# Recognition of FlbD by a helical minibinder

The flagellar protein FlbD from Anaerotruncus posed a problem of mixed chemistry. Its site combined nonpolar side chains and exposed backbone with arginines and lysines, spread over strands, a helix and loops. A binder had to cover this surface while compensating any polar groups that it took out of water.

Target sequence: MERKHGKKERTMIVVTKLKGERFVLNCDLIETISENPDTTISLTNGDLYIVRESMQEVIDKTIDFKRKIYQRF

Starting binder sequence: SKKAKKEAEDLMDELQDLLNMAMDAKTKKEAKKILKKFLKLTGPSKKRKKKIAKDLKKAKSDKDYIQQALTHMAEIFPEVRDKLAALLN

Modelled complex:
């Protein structure tokens, strides 16, 4: 079977709002990331988030999750 | 063995399906059902299940509930992946 059944392979990471609340971010929807000096993430759906993680940390988390969903054992 | 690797891959595929379903959930009821199955398959510690239950009790809306459930699932998913990888090496 072509396994996926039309499934969408989504990349999701956990990030932290400035006040400490953790939430999941769908990285596939990220439109822009800026630092000034807090990291602001703009999504294609219009949502905007300010997070404690640096831009590099968001990128690193994204790469790690993608590795875990695409690499076989 | 190849059989063990396939079983691990099948489990991770099912967990990923549940994550994707939770990303698409529109109601607390949907998310709760998805989370229940996810927790059954992953078997988190008693302490972690208590933390999850506490966080979900604080949810102020369906959207908030879904996000909190997703957050816990997204944290557990890579942990299970890493544990299976360690067992298969």
């Amino acid at each position: 079977m072509e396994r996926k059944h039309g499934k969408k392979e989504r990349t999701m990471i956990v990030v932290t709002k400035l006040k400490g609340e953790r939430f999941v971010l769908n990285c596939d929807l990220i439109e822009t990331i800026s630092e000034n000096p807090d990291t602001t993430i703009s999504l294609t759906n219009g949502d905007l988030y300010i997070v404690r993680e640096s831009m590099q940390e968001v990128i690193d988390k994204t790469i790690d999750f993608k590795r875990k969903i695409y690499q076989r054992f | 063995s190849k059989k063990a690797k396939k079983e691990a891959e099948d489990l991770m595929d099912e967990l990923q399906d549940l994550l994707n379903m939770a990303m698409d959930a529109k109601t607390k009821k949907e998310a709760k059902k998805i989370l229940k199955k996810f927790l059954k398959l992953t078997g988190p510690s008693k302490k972690r299940k208590k933390k999850i239950a506490k966080d979900l009790k604080k949810a102020k809306s369906d959207k908030d509930y879904i996000q909190q459930a997703l957050t816990h699932m997204a944290e557990i998913f890579p942990e299970v992946r890493d544990k299976l990888a360690a067992l298969l090496n």

All complexes were modelled, and the binding outcomes were predicted from them rather than measured. Each step mutated the running best, initially the starting binder, and was compared with it.

## Step 1: L70I

Binder L70, on helix 4, rested against V24 in a target strand. Its mutation to isoleucine was predicted to be strongly deleterious, and no reliable complex emerged. Since the two side chains are equal in size, the fault probably lay in shape, with isoleucine branching closer to the backbone.

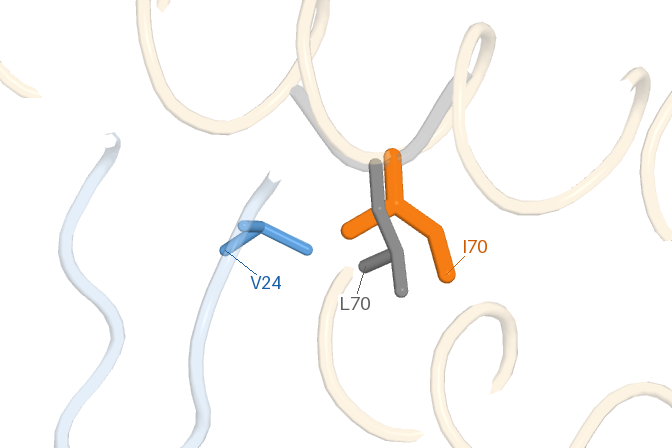
L70I beside target V24, with the old side chain gray, the new one orange and target residues blue. Here and below, any dashes link polar atoms that lie close in one sampled model; the description keeps to bonds found in a majority of the models.

## Step 2: H72E

Glutamate replaced binder H72, a helix 4 residue that only grazed target R22. The mutation was predicted to be deleterious. An acid near arginine might have seemed complementary, but the pose was too uncertain to explain the result.

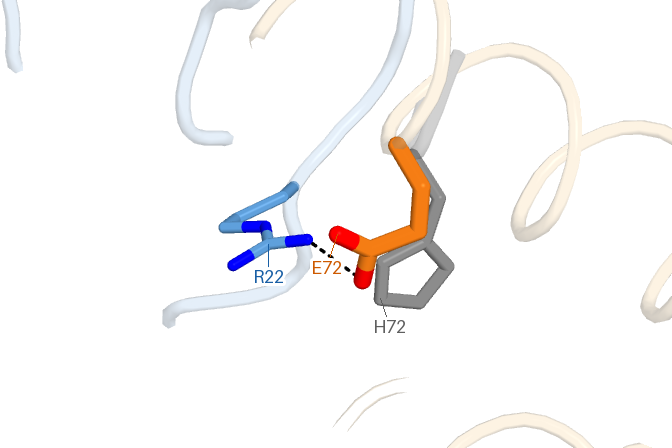
H72E with target R22.

## Step 3: D24N and L84R

Binder D24, on helix 1, formed a salt bridge with target R10, while L84, on helix 4, lay against target F73. With asparagine and arginine in their respective places, the modelled interface deteriorated. No dependable pose remained, and either the lost ion pair or the charge placed beside an aromatic ring could have been responsible.

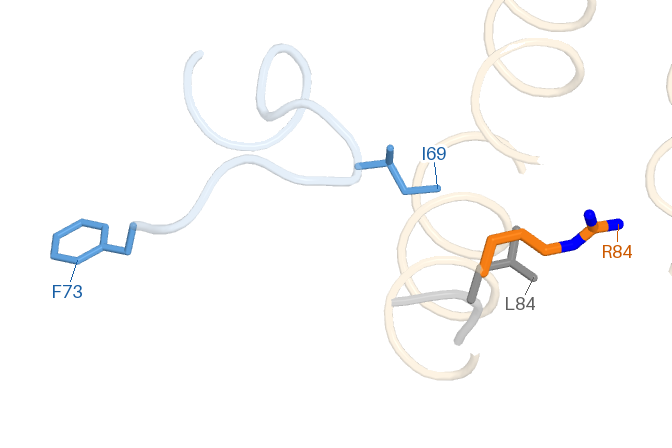
L84R with target I69 and F73.

## Step 4: D24A

Alanine alone replaced binder D24, removing the carboxylate paired with target R10. This too was predicted to be deleterious. The binder could not be placed with confidence, but the single mutation suggested that the salt bridge mattered.

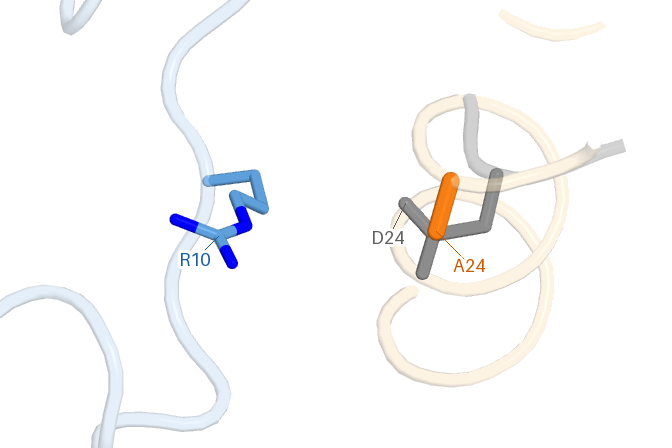
D24A with target R10.

## Step 5: A74V

Binder A74, on helix 4, touched target M12. With valine there, the modelled interface improved greatly, and the variant became the running best. V74 retained that contact and also reached target I13, V14 and V24, so its extra methyl groups probably filled a gap over the strands.

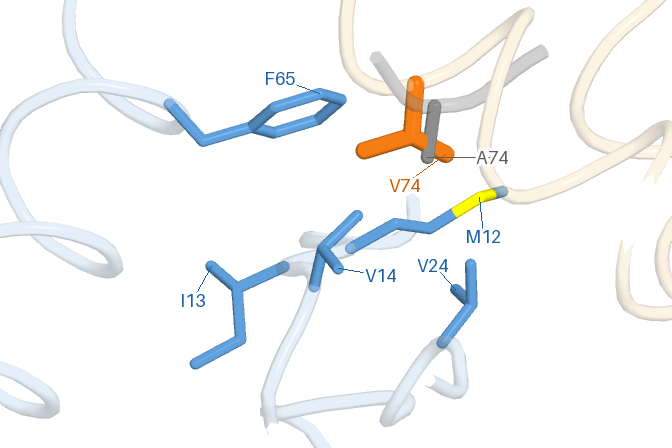
A74V among target M12, I13, V14, V24 and F65.

## Step 6: E9L

On helix 1, binder E9 lay against target R72 and F73, forming a salt bridge with the former and a hydrogen bond to the backbone of the latter. Leucine was predicted to be neutral and was not retained. It merely brushed target I69, and the binder shifted, losing helix 1 contacts with target F73. New hydrogen bonds from binder Q16 and R81 to the target backbone may have compensated.

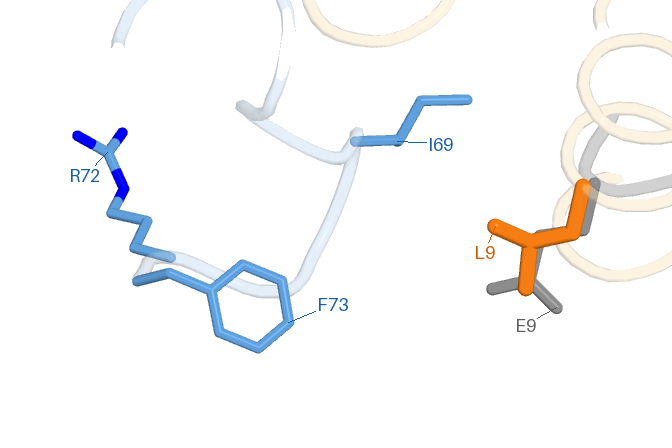
E9L with target I69, R72 and F73.

## Step 7: L70F

Binder L70, the partner of target V24, was enlarged to phenylalanine. The modelled interface deteriorated sharply. Although the ring reached target M12 and F65 as well as V24, the pose moved, and helix 1 gave up contacts with target F73. Accommodating the ring apparently disturbed the wider fit.

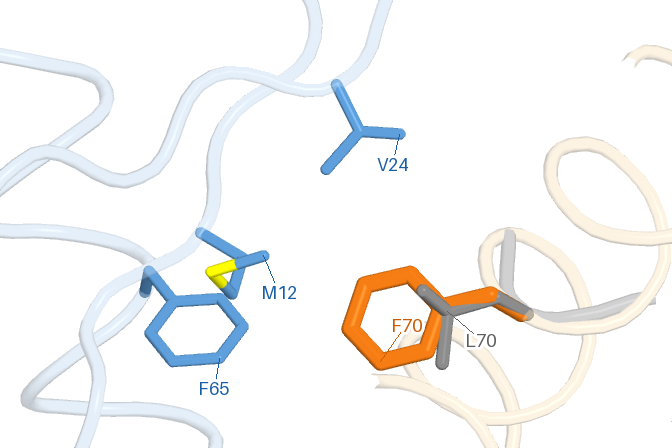
L70F with target M12, V24 and F65, the old binder superimposed on the new pose.

## Step 8: D24T and A85R

Threonine replaced binder D24, the counter-charge to target R10, and arginine replaced A85, which met target F73 from helix 4. Together they were predicted to be highly deleterious, leaving no trustworthy pose. A broken salt bridge and crowding of the target's ring were both plausible causes.

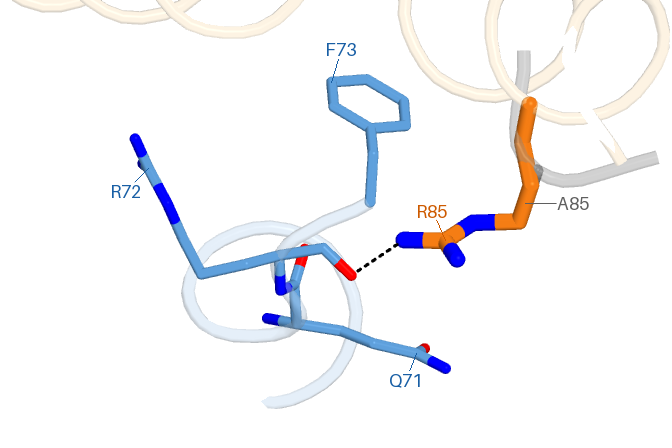
A85R with target Q71, R72 and F73.

## Step 9: R81Y

Binder R81, on helix 4, leaned on target K68 and F73 and hydrogen-bonded to the backbone of K68 and Q71. Tyrosine was predicted to be beneficial and joined V74 in the running best. Y81 kept the packing without those hydrogen bonds, while binder N20 gained hydrogen bonds to target R10. A rigid, uncharged ring may have suited this basic neighbourhood better than another positive charge.

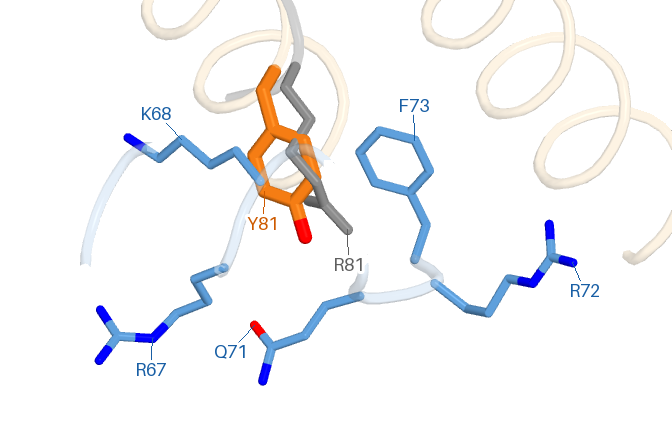
R81Y with target R67, K68, Q71, R72 and F73.

## Step 10: E75Y

Binder E75, on helix 4, formed an ion pair with target R22. When it became tyrosine, the modelled interface deteriorated markedly. The ring settled against target V14, but that nonpolar contact seemed a poor exchange for the salt bridge.

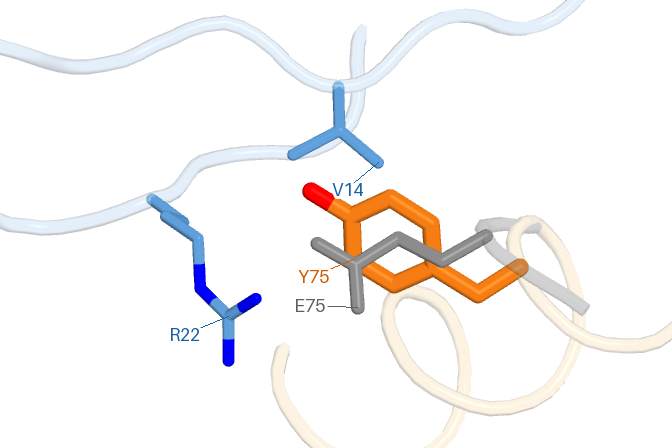
E75Y with target V14 and R22.

## Step 11: V74W

Tryptophan replaced binder V74, which sat among target M12, I13, V14 and V24. The mutation was predicted to be strongly deleterious. The indole reached target T11, F65 and I69 but lost I13 and V14, and binder L19 parted from target M12 and F65. The space that suited valine was probably too small for tryptophan.

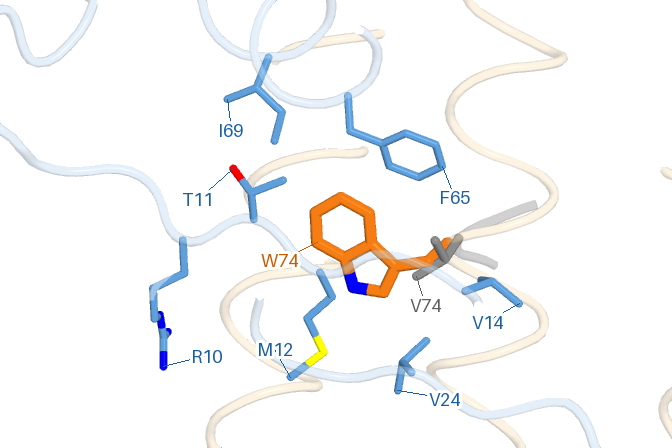
V74W amid target R10, T11, M12, V14, V24, F65 and I69.

## Step 12: Q67L

From helix 4, binder Q67 hydrogen-bonded to the backbone of target V24. The modelled interface deteriorated on mutation to leucine. L67 only skimmed target F23 and V24, and binder T71 lost contact with target R22. Removing the amide probably cost a useful anchor on the strand.

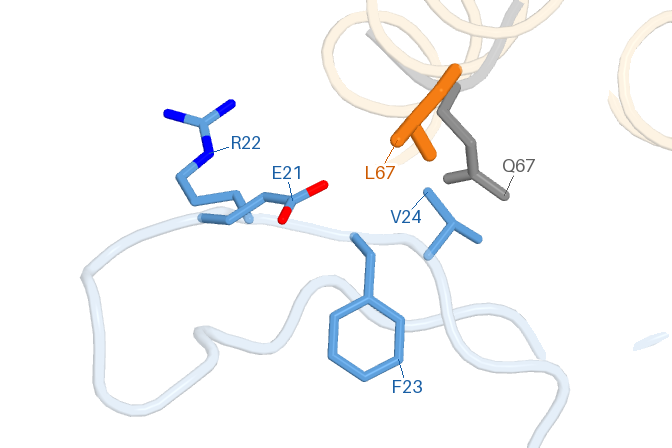
Q67L with target E21, R22, F23 and V24.

## Step 13: P78Y

Binder P78, on helix 4, abutted target K68. Tyrosine in its place was predicted to be deleterious. It added contact with target F65, but binder V74 lost target I13, and binder N20 loosened its hold on target R10. The added bulk may have compromised packing elsewhere.

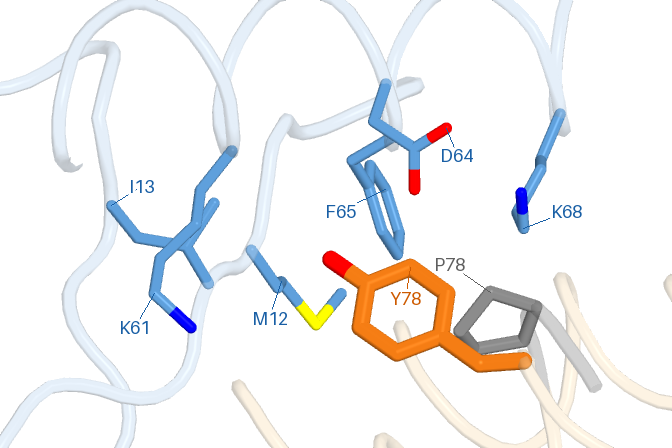
P78Y with target M12, I13, K61, D64, F65 and K68.

## Step 14: E9Q and T71V

Glutamine replaced binder E9, which paired with target R72 and hydrogen-bonded to the F73 backbone. Valine replaced binder T71, which touched target V14 and R22 from helix 4. The modelled interface improved, and both mutations entered the running best.

Q9 still lay against target R72 and F73, without those polar bonds, and V71 extended its contacts to target F23 and V24. Binder Q68 and Y81 also gained hydrogen bonds to the target backbone. Exchanging a hydroxyl for a methyl plausibly suited the nonpolar strand surface, but neither mutation was tested alone.

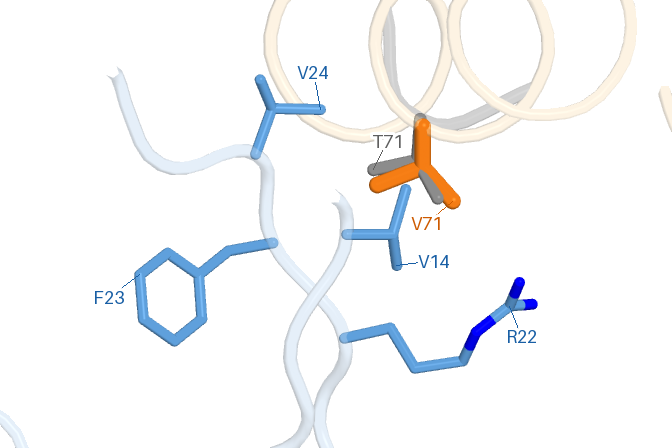
T71V with target V14, R22, F23 and V24.

## Step 15: D24T and Q67F

Binder D24, now bridging target K8 and R10, became threonine, and binder Q67, bonded to the target V24 backbone, became phenylalanine. The modelled interface deteriorated severely. T24 scarcely reached target R10, F67 lay against target F23, and binder N20 lost its hydrogen bonds to R10. Both mutations removed polar anchors, a likely cost that could not be apportioned between them.

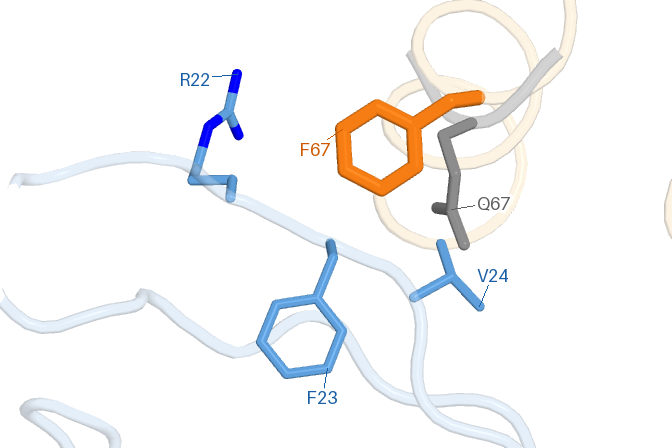
Q67F with target R22, F23 and V24.

## Step 16: D13Y

Binder D13, on helix 1, formed a salt bridge with target R72. Mutation to tyrosine was predicted to be neutral, and the running best stood. Y13 made only glancing contact with target E2. The lost bridge had come and gone in earlier models, which suggested that it contributed little.

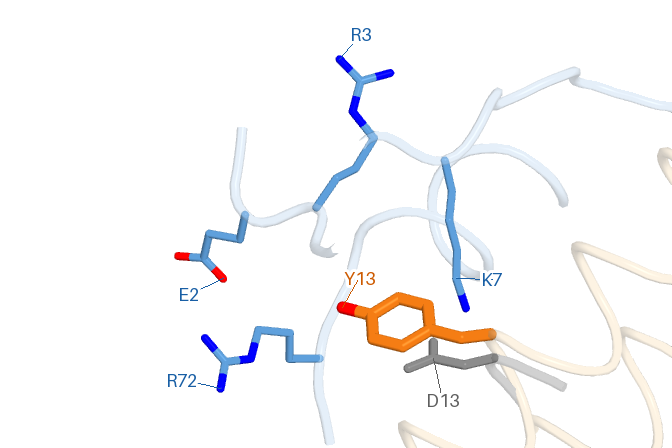
D13Y with target E2, R3, K7 and R72.

## A74V, R81Y, E9Q and T71V together

The best design overall carried these four mutations. Its interface was confidently modelled and was predicted to be greatly improved over the start.

Final binder sequence: SKKAKKEAQDLMDELQDLLNMAMDAKTKKEAKKILKKFLKLTGPSKKRKKKIAKDLKKAKSDKDYIQQALVHMVEIFPEVYDKLAALLN

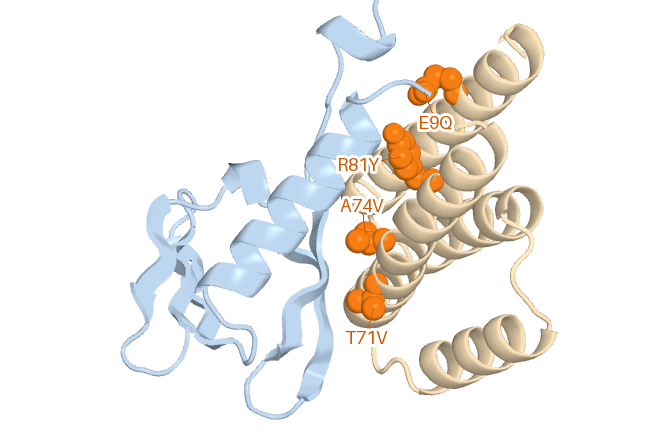
The final complex, with the target pale blue, the binder pale orange and side chains that differ from the start as orange spheres.

The predictions favored compact nonpolar binder side chains over the target's strands: leucine at 70, valine at 74 and, on the evidence of a paired mutation, valine at 71. Near target K68 and F73, they preferred tyrosine to arginine at binder position 81, with P78, L84 and A85 retained around it.

They also favored particular polar partners: binder D24 for target K8 and R10, binder E75 for target R22, and binder Q67 for the target V24 backbone. The acids at binder positions 9 and 13 appeared individually dispensable. The changes to avoid, according to the models, were loss of those three polar anchors, isoleucine at 70, aromatic bulk at 70, 74 or 78, and possibly arginine at 84 or 85, which was tested only alongside mutations of D24.